Interviewer: The target is a toprim domain-containing protein from Ruminococcus: MGVGSLSDVLFVFEAFIDLFSFITLYQLDENWHTYNYIALGGLNLEALKKCVEDYPHIKKIYICTDNDINSSDGKNHGQDFAKKAQKLFQVKYKTEIITPKLKDWNEILKQRSQSYGK

The starting minibinder is: MSKKKSFSELLDEMKKNNSKFQKDFYSKKSGEGISSFLNILKEMIKNSSPEEKKDAKLMEKPAEFFIKINR

This is the structural model for those sequences.
Amino acid sequence: MGVGSLSDVLFVFEAFIDLFSFITLYQLDENWHTYNYIALGGLNLEALKKCVEDYPHIKKIYICTDNDINSSDGKNHGQDFAKKAQKLFQVKYKTEIITPKLKDWNEILKQRSQSYGK
Amino acid sequence: MSKKKSFSELLDEMKKNNSKFQKDFYSKKSGEGISSFLNILKEMIKNSSPEEKKDAKLMEKPAEFFIKINR
């Protein structure tokens, strides 16, 4: 759990590099540190359940897991997790899925950096 | 003369280091995962183009914040 504590908003990522890349890309204002963040280290619903139980002030969850569109087994594990998590938590929380347009947020940051010299 | 790694190559190195970073972070230990991550950021800030340097500085703030509060 990487934590801000003032906001009722939680952003959910699979890895810290995705979390940091997302903040770099989209949370450029000085309020980024007021939001709550978790890097699950895998697609782990139990870790997310524990997080919201430990921090009962959370009211809104942004699910920002990977977009595994080119996976070797033909399954989009990140988006499948996001849909499962949304269905579970939407009963009690306001939920939204934010899908990276590439495999992950780090790839989007990398793509943005490659365009700077053009 | 040192080889300068591109911003993209440095992002790839961060991704490869992620599991070590997470291990150090969640075990509340200073280790190679955290130090390597911060050194890669310093290299980005030092050697990258102005726009990439801005992105590296924007990434450095949350990274240092989370490391600091985790101690």
């Amino acid at each position: 759990m990487g934590v801000g504590s003032l906001s009722d908003v939680l952003f959910v990522f699979e890895a810290f590099i995705d979390l940091f890349s997302f903040i770099t890309l989209y949370q450029l204002d000085e309020n980024w540190h007021t939001y709550n963040y978790i890097a699950l280290g895998g697609l782990n619903l139990e870790a997310l359940k524990k997080c919201v139980e430990d921090y009962p002030h959370i009211k809104k969850i942004y699910i920002c897991t990977d977009n595994d569109i080119n996976s070797s087994d033909g399954k989009n594990h990140g988006q499948d997790f996001a849909k499962k998590a949304q269905k579970l938590f939407q009963v009690k929380y306001k939920t939204e899925i934010i899908t990276p347009k590439l495999k992950d947020w780090n790839e989007i940051l990398k793509q943005r950096s490659q365009s700077y010299g053009k | 003369m040192s080889k300068k790694k591109s911003f993209s190559e440095l992002l790839d190195e961060m991704k490869k280091n992620n599991s070590k970073f997470q291990k150090d972070f969640y075990s509340k230990k200073s280790g190679e995962g955290i130090s390597s991550f911060l050194n890669i950021l310093k290299e980005m800030i030092k050697n990258s183009s102005p726009e990439e340097k801005k992105d590296a500085k924007l990434m450095e703030k949350p990274a240092e914040f989370f490391i600091k509060i985790n101690r």

Designer: Every structure and change in binding here is a computed prediction, not a measurement.

Interviewer: The first trial pairs p.Phe37Ile with p.Phe66Asn. What happens?

Designer: The calculation strongly disfavors the pair. Both binder rings originally lie against target Phe20, and Phe66 also meets target Val3, Leu19 and Tyr37. The variant has no reliable placement, perhaps because small, polar asparagine covers that oily surface poorly, though either swap could contribute.

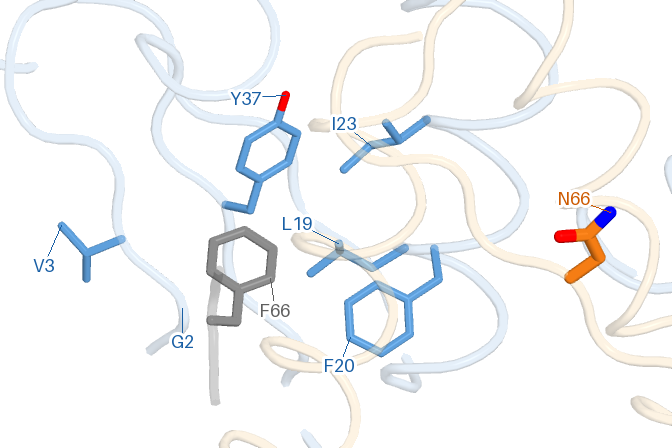
The p.Phe66Asn swap overlaid on the earlier pose, with the old side chain gray, the new orange, and target residues including Leu19, Phe20 and Tyr37 blue. Dashes in these pictures mark polar contacts in a single prediction; some don't hold up in repeat predictions, and the text doesn't count them.

Interviewer: What about p.Phe7Lys with p.Leu11Ala?

Designer: These are heavily disfavored too. In the binder's first helix, Phe7 rests on target Ser113, and Leu11 on target Leu109 and Lys110. Adding charge and removing bulk probably undermines that packing, and no dependable pose emerges.

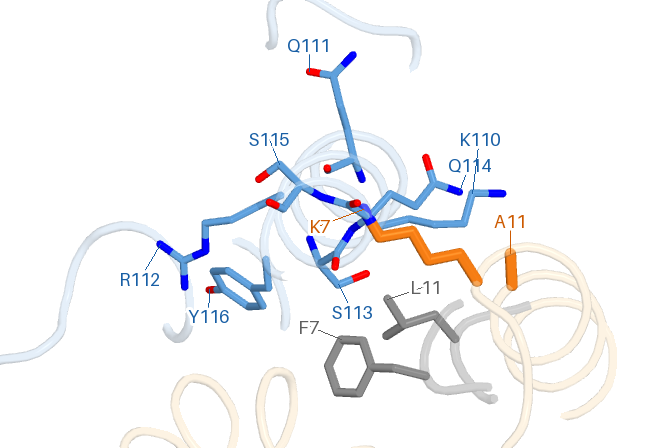
The p.Phe7Lys and p.Leu11Ala swaps overlaid on the earlier pose, near target Lys110 and Ser113.

Interviewer: And p.Tyr26Asn with p.Phe37Lys?

Designer: Again the calculation is strongly against them. Binder Tyr26 touches target Phe16 and hydrogen-bonds to the target's Ala39 backbone. Asparagine may be too short for that, while lysine would bring charge toward target Phe20. The variant's placement is too uncertain to say more.

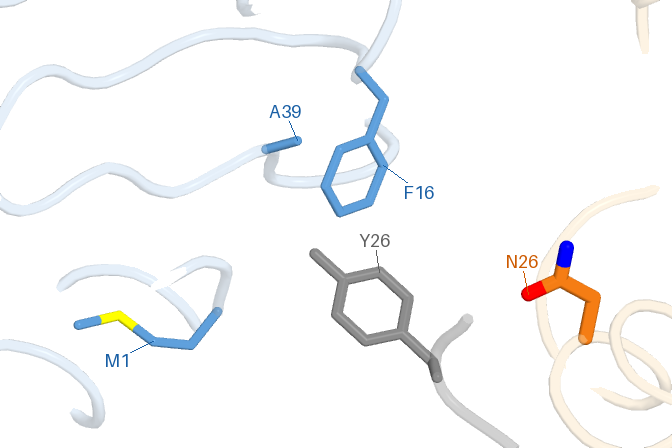
The p.Tyr26Asn swap overlaid on the earlier pose, near target Met1, Phe16 and Ala39.

Interviewer: How does p.Asn18Asp fare?

Designer: It is favored by the calculation and becomes the current lead. Aspartate keeps asparagine's hydrogen bonds to the backbone of target Phe16 and Ile17, and packs against target Phe16 as well as Ala15. A target helix begins here, so its exposed amide groups probably welcome negative charge. Binder Lys15 loses its salt bridge to target Glu107.

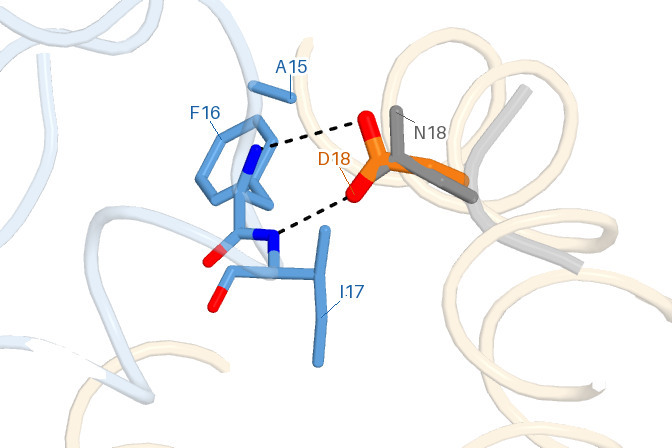
The p.Asn18Asp swap beside target Ala15, Phe16 and Ile17.

Interviewer: From there, p.Asp18Glu with p.Phe25Ile?

Designer: The calculation sees little difference, so the current lead stays. Glutamate makes the same backbone bonds. Isoleucine loses the ring's contact with target Gly2 but still meets target Phe16, suggesting that another hydrophobic side chain can serve.

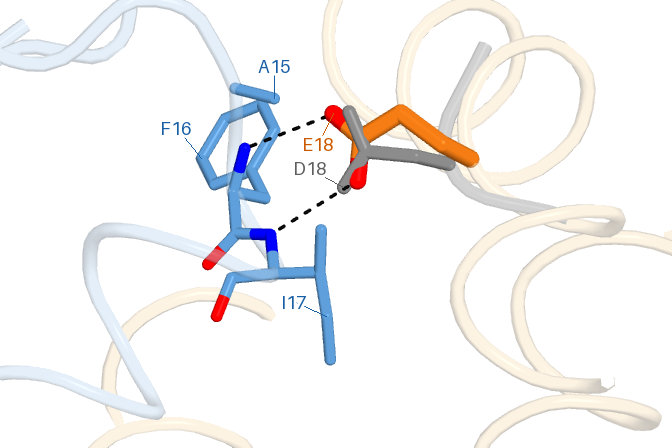
The p.Asp18Glu swap beside target Ala15, Phe16 and Ile17.

Interviewer: What comes of p.Ile69Lys with p.Arg71Gln?

Designer: This pair is favored, and both swaps are carried forward. Binder Ile69, in the third helix, leans on target Val3; lysine instead hydrogen-bonds to the backbone of target Gly4. Binder position 71 has no lasting target contact either way. The new bond is a plausible cause, but neither swap is tested alone.

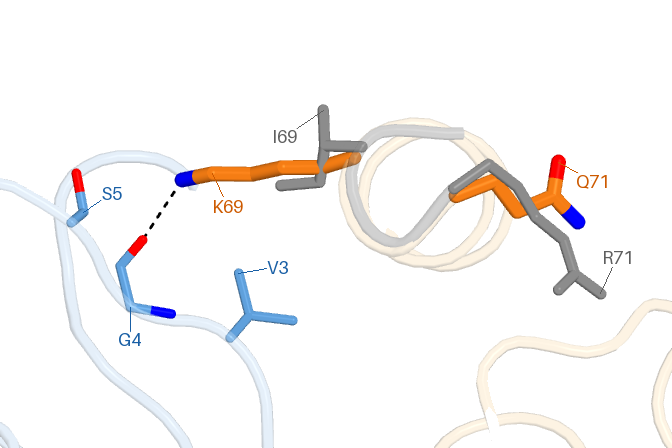
The p.Ile69Lys and p.Arg71Gln swaps, with target Val3, Gly4 and Ser5.

Interviewer: Now p.Met14Lys with p.Phe21Leu?

Designer: The calculation disfavors them sharply and gives no trustworthy pose. In the current lead, Met14 contacts target Ile17, and Phe21 spans target Phe16 and Phe20. Charge at the former or a smaller side chain at the latter could spoil that hydrophobic fit.

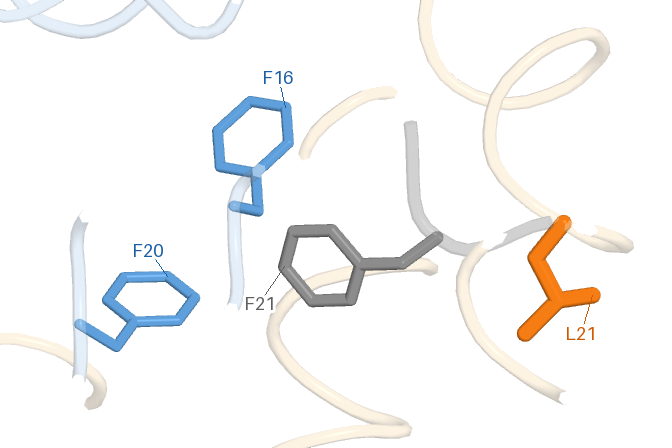
The p.Phe21Leu swap overlaid on the earlier pose, near target Phe16 and Phe20.

Interviewer: What does p.Phe65Asn do?

Designer: It is strongly disfavored. Binder Phe65 lies against target Trp32 and His33, whereas asparagine finds no stable partner. The binder shifts, and its Phe7 and Leu11 lose their contacts with target Ser113, Leu109 and Lys110. The ring may help steady the pose, though that is only an inference.

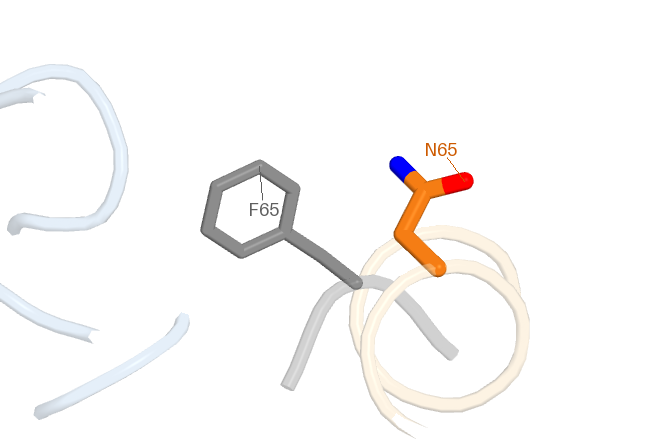
The p.Phe65Asn swap, with the old binder overlaid on the new pose and no target residue close enough to draw.

Interviewer: Take p.Asp12Tyr with p.Asp55Ile.

Designer: These are disfavored by a wide margin, with no credible placement. Binder Asp12 forms a salt bridge with target Lys110. Binder Asp55 forms one with target Arg112 and hydrogen-bonds to target Tyr116. Neutral replacements cannot supply that charge pairing, which likely explains the loss.

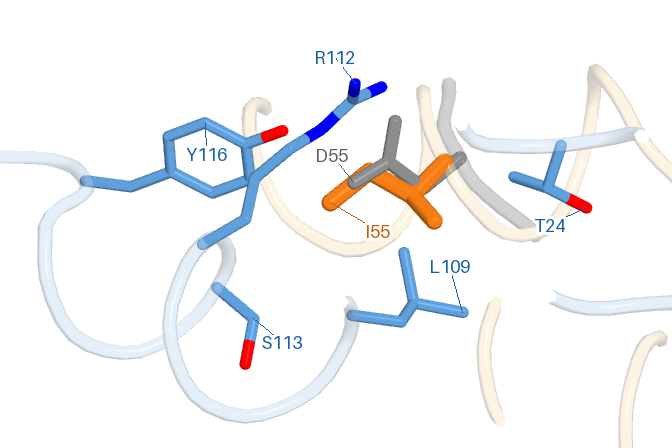
The p.Asp55Ile swap overlaid on the earlier pose, near target Arg112 and Tyr116.

Interviewer: How about p.Tyr26Arg with p.Glu51Val?

Designer: The calculation disfavors that pair. Arginine only grazes target Met1, giving up tyrosine's packing on target Phe16 and its bond to the target's Ala39 backbone. Valine still touches target Tyr116, although binder Glu52 no longer does. Losing the tyrosine seems the likelier cause.

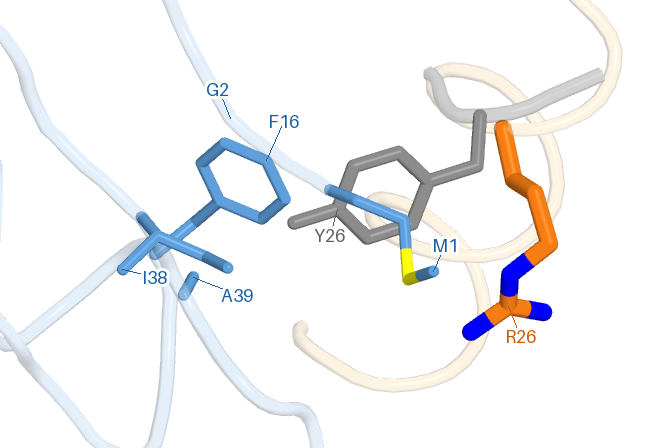
The p.Tyr26Arg swap near target Met1, Phe16 and Ala39.

Interviewer: And p.Leu11Tyr with p.Phe25Ser?

Designer: Together they are heavily disfavored. Tyrosine gains hydrogen bonds to target Asn106 and Lys110 but loses leucine's packing on target Leu109. Serine leaves target Phe16, and binder Asp12 loses its salt bridge. The new bonds apparently cannot repay those losses.

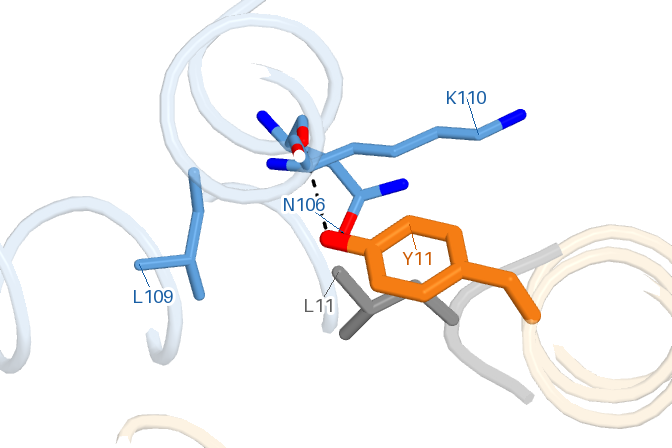
The p.Leu11Tyr swap beside target Asn106, Leu109 and Lys110.

Interviewer: What of p.Phe21Lys with p.Phe25Met?

Designer: The calculation strongly disfavors them, leaving the pose unresolved. Both binder rings ordinarily contact target Phe16. Since isoleucine is tolerated at 25, I suspect the charged lysine facing target Phe16 and Phe20 more than the methionine.

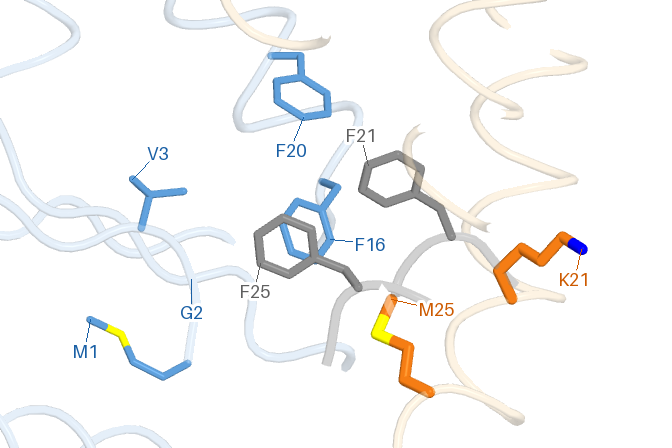
The p.Phe21Lys and p.Phe25Met swaps overlaid on the earlier pose, near target Phe16 and Phe20.

Interviewer: Next, p.Pro62Phe?

Designer: It is neither favored nor disfavored, and is not kept. In the binder's third helix, the ring retains proline's contacts with target Ile23 and Trp32 and adds Thr24. There seems to be room, but filling it this way brings no predicted benefit.

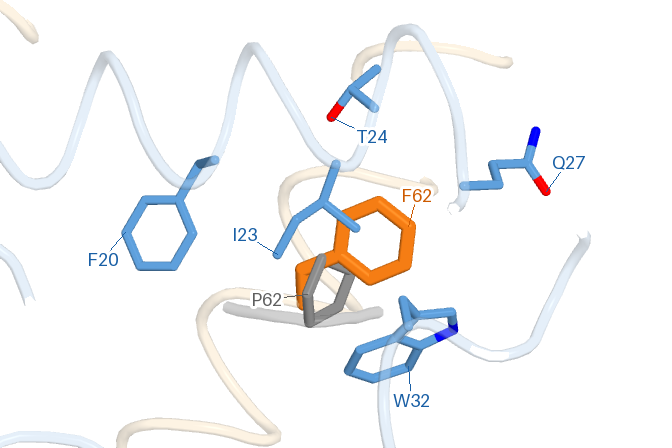
The p.Pro62Phe swap beside target Ile23, Thr24 and Trp32.

Interviewer: Suppose p.Asp18Glu is combined with p.Phe65Asn?

Designer: The calculation puts that about level with the current lead, which stays. Glutamate preserves the backbone bonds, asparagine now touches target Trp32, and binder Lys69 loses its hydrogen bond. The contacts do not explain why this fares so much better than p.Phe65Asn alone, so Phe65 cannot be called essential.

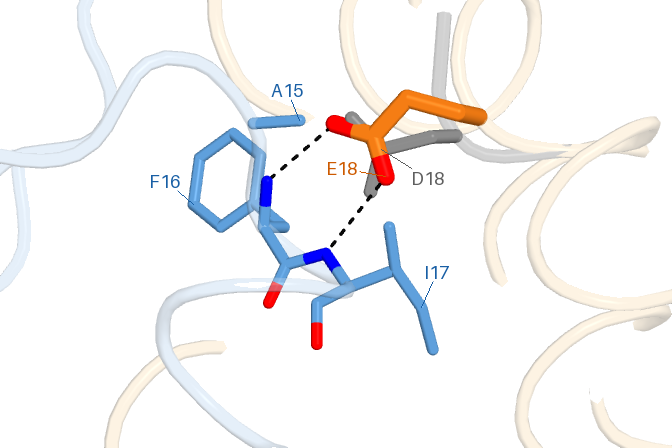
The p.Asp18Glu swap with target Ala15, Phe16 and Ile17.

Interviewer: Then p.Glu60Lys with p.Pro62Ile?

Designer: Favored by the calculation, this becomes the current lead. Isoleucine extends proline's packing on target Ile23 and Trp32 to Phe20 and Thr24. Its branched shape may fit this patch better than proline or phenylalanine. Binder position 60 has no persistent target contact before or after, but could still contribute.

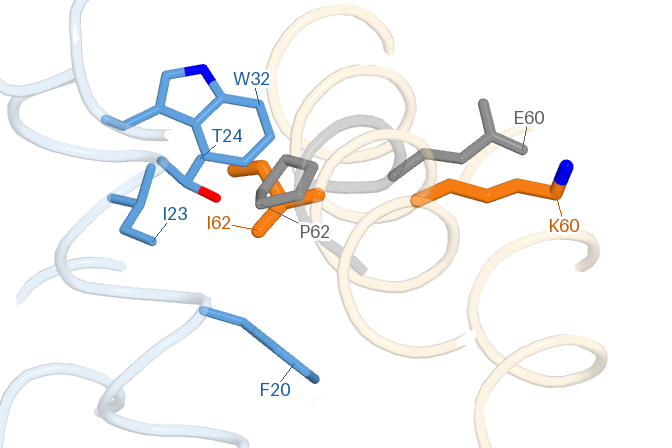
The p.Glu60Lys and p.Pro62Ile swaps, with target Phe20, Ile23, Thr24 and Trp32.

Interviewer: What follows from p.Asp18Phe with p.Glu52Tyr?

Designer: They are strongly disfavored. Phenylalanine cannot make aspartate's bonds to the target's Phe16 and Ile17 backbone, and binder Met59 moves off target Ile17, Phe20 and Ser21. Tyrosine adds bonds to the backbone of target Ser113 and Tyr116, which glutamate only packs against, but that is apparently too little.

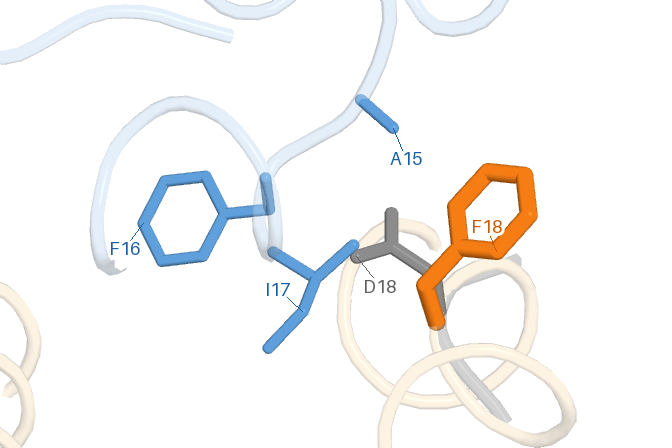
The p.Asp18Phe swap beside target Ala15, Phe16 and Ile17.

Interviewer: And p.Lys15Glu?

Designer: Predicted binding hardly changes, so the current lead stands. Lysine's salt bridges to target Asp18 and Asp104 give way to like charges near target Asp104 and Glu107, while packing on target Ile17 remains. The contacts do not explain that tolerance.

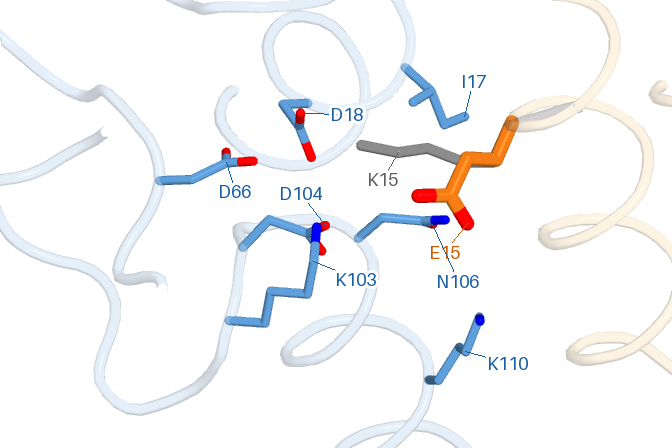
The p.Lys15Glu swap near target Ile17, Asp18 and Asp104.

Interviewer: How do p.Phe37Met and p.Phe66Met compare?

Designer: The calculation is indifferent, and neither is adopted. Binder Met37 still meets target Phe20. Binder Met66 keeps target Val3, Leu19 and Tyr37 while losing Phe20, Ile23 and Trp32. Flexible hydrophobic side chains seem adequate here.

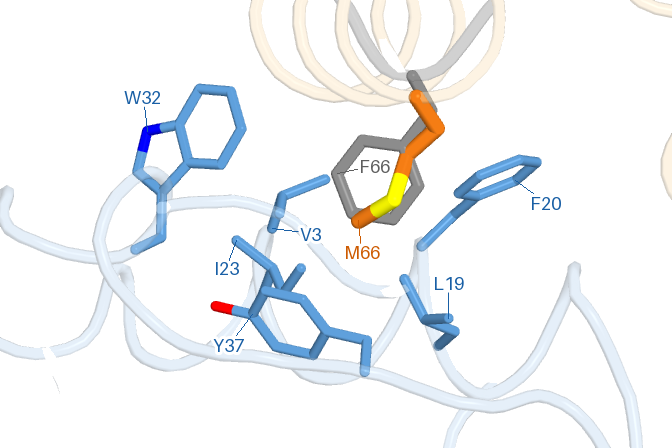
The p.Phe66Met swap near target Val3, Leu19 and Tyr37.

Interviewer: What about p.Phe66Trp?

Designer: That swap is disfavored. Tryptophan retains target Val3, Phe20 and Tyr37 but loses Leu19, Ile23 and Trp32, and binder Ile62 leaves target Thr24. Methionine also sheds contacts without a penalty, so the larger, rigid ring may simply fit badly.

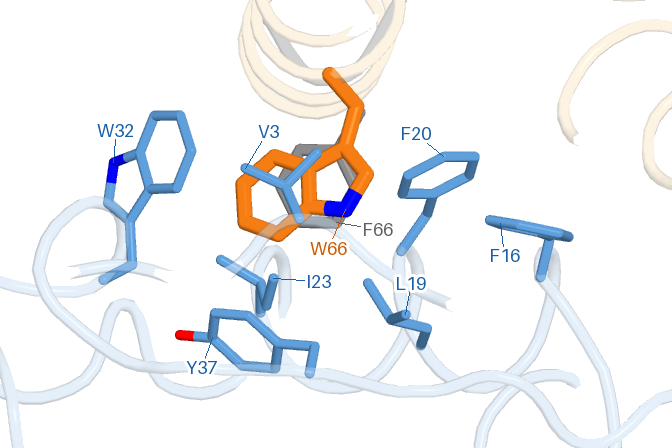
The p.Phe66Trp swap near target Val3, Leu19, Phe20 and Tyr37.

Interviewer: Which design comes out best?

Designer: The one carrying p.Asn18Asp, p.Glu60Lys, p.Pro62Ile, p.Ile69Lys and p.Arg71Gln. The calculation strongly favors it over the start and models its interface with confidence.

Its sequence is: MSKKKSFSELLDEMKKNDSKFQKDFYSKKSGEGISSFLNILKEMIKNSSPEEKKDAKLMKKIAEFFIKKNQ

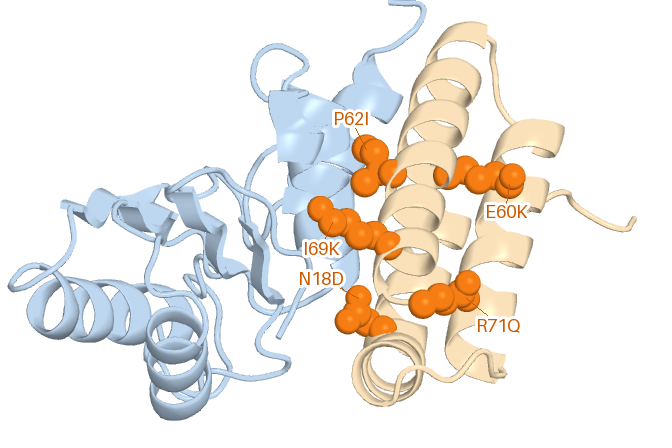
The final complex, with the target pale blue, the binder pale orange and changed side chains as orange spheres.

Interviewer: So what does this target want from a binder?

Designer: The predictions favor hydrophobic cover over target Phe16, Phe20, Ile23 and Trp32. Binder Phe21, Phe25, Tyr26, Phe37, Ile62 and Phe66 provide it, with isoleucine tolerated at 25 and methionine at 37 and 66. Binder Phe65 is safer kept, though the evidence is mixed. Binder Phe7 and Leu11 cover a further patch around target Leu109.

Among the binder's polar positions, they favor an acidic residue at 18 for the start of the target helix, Asp12 and Asp55 opposite target Lys110 and Arg112, and possibly Lys69 reaching the target's Gly4 backbone. Charge at binder position 15 seems to matter little.

They argue against small polar or charged residues in the hydrophobic patches, tryptophan at 66, and trading salt bridges or backbone bonds for bulk. Many swaps come in pairs, so the evidence is firmer for these patterns than for most individual positions.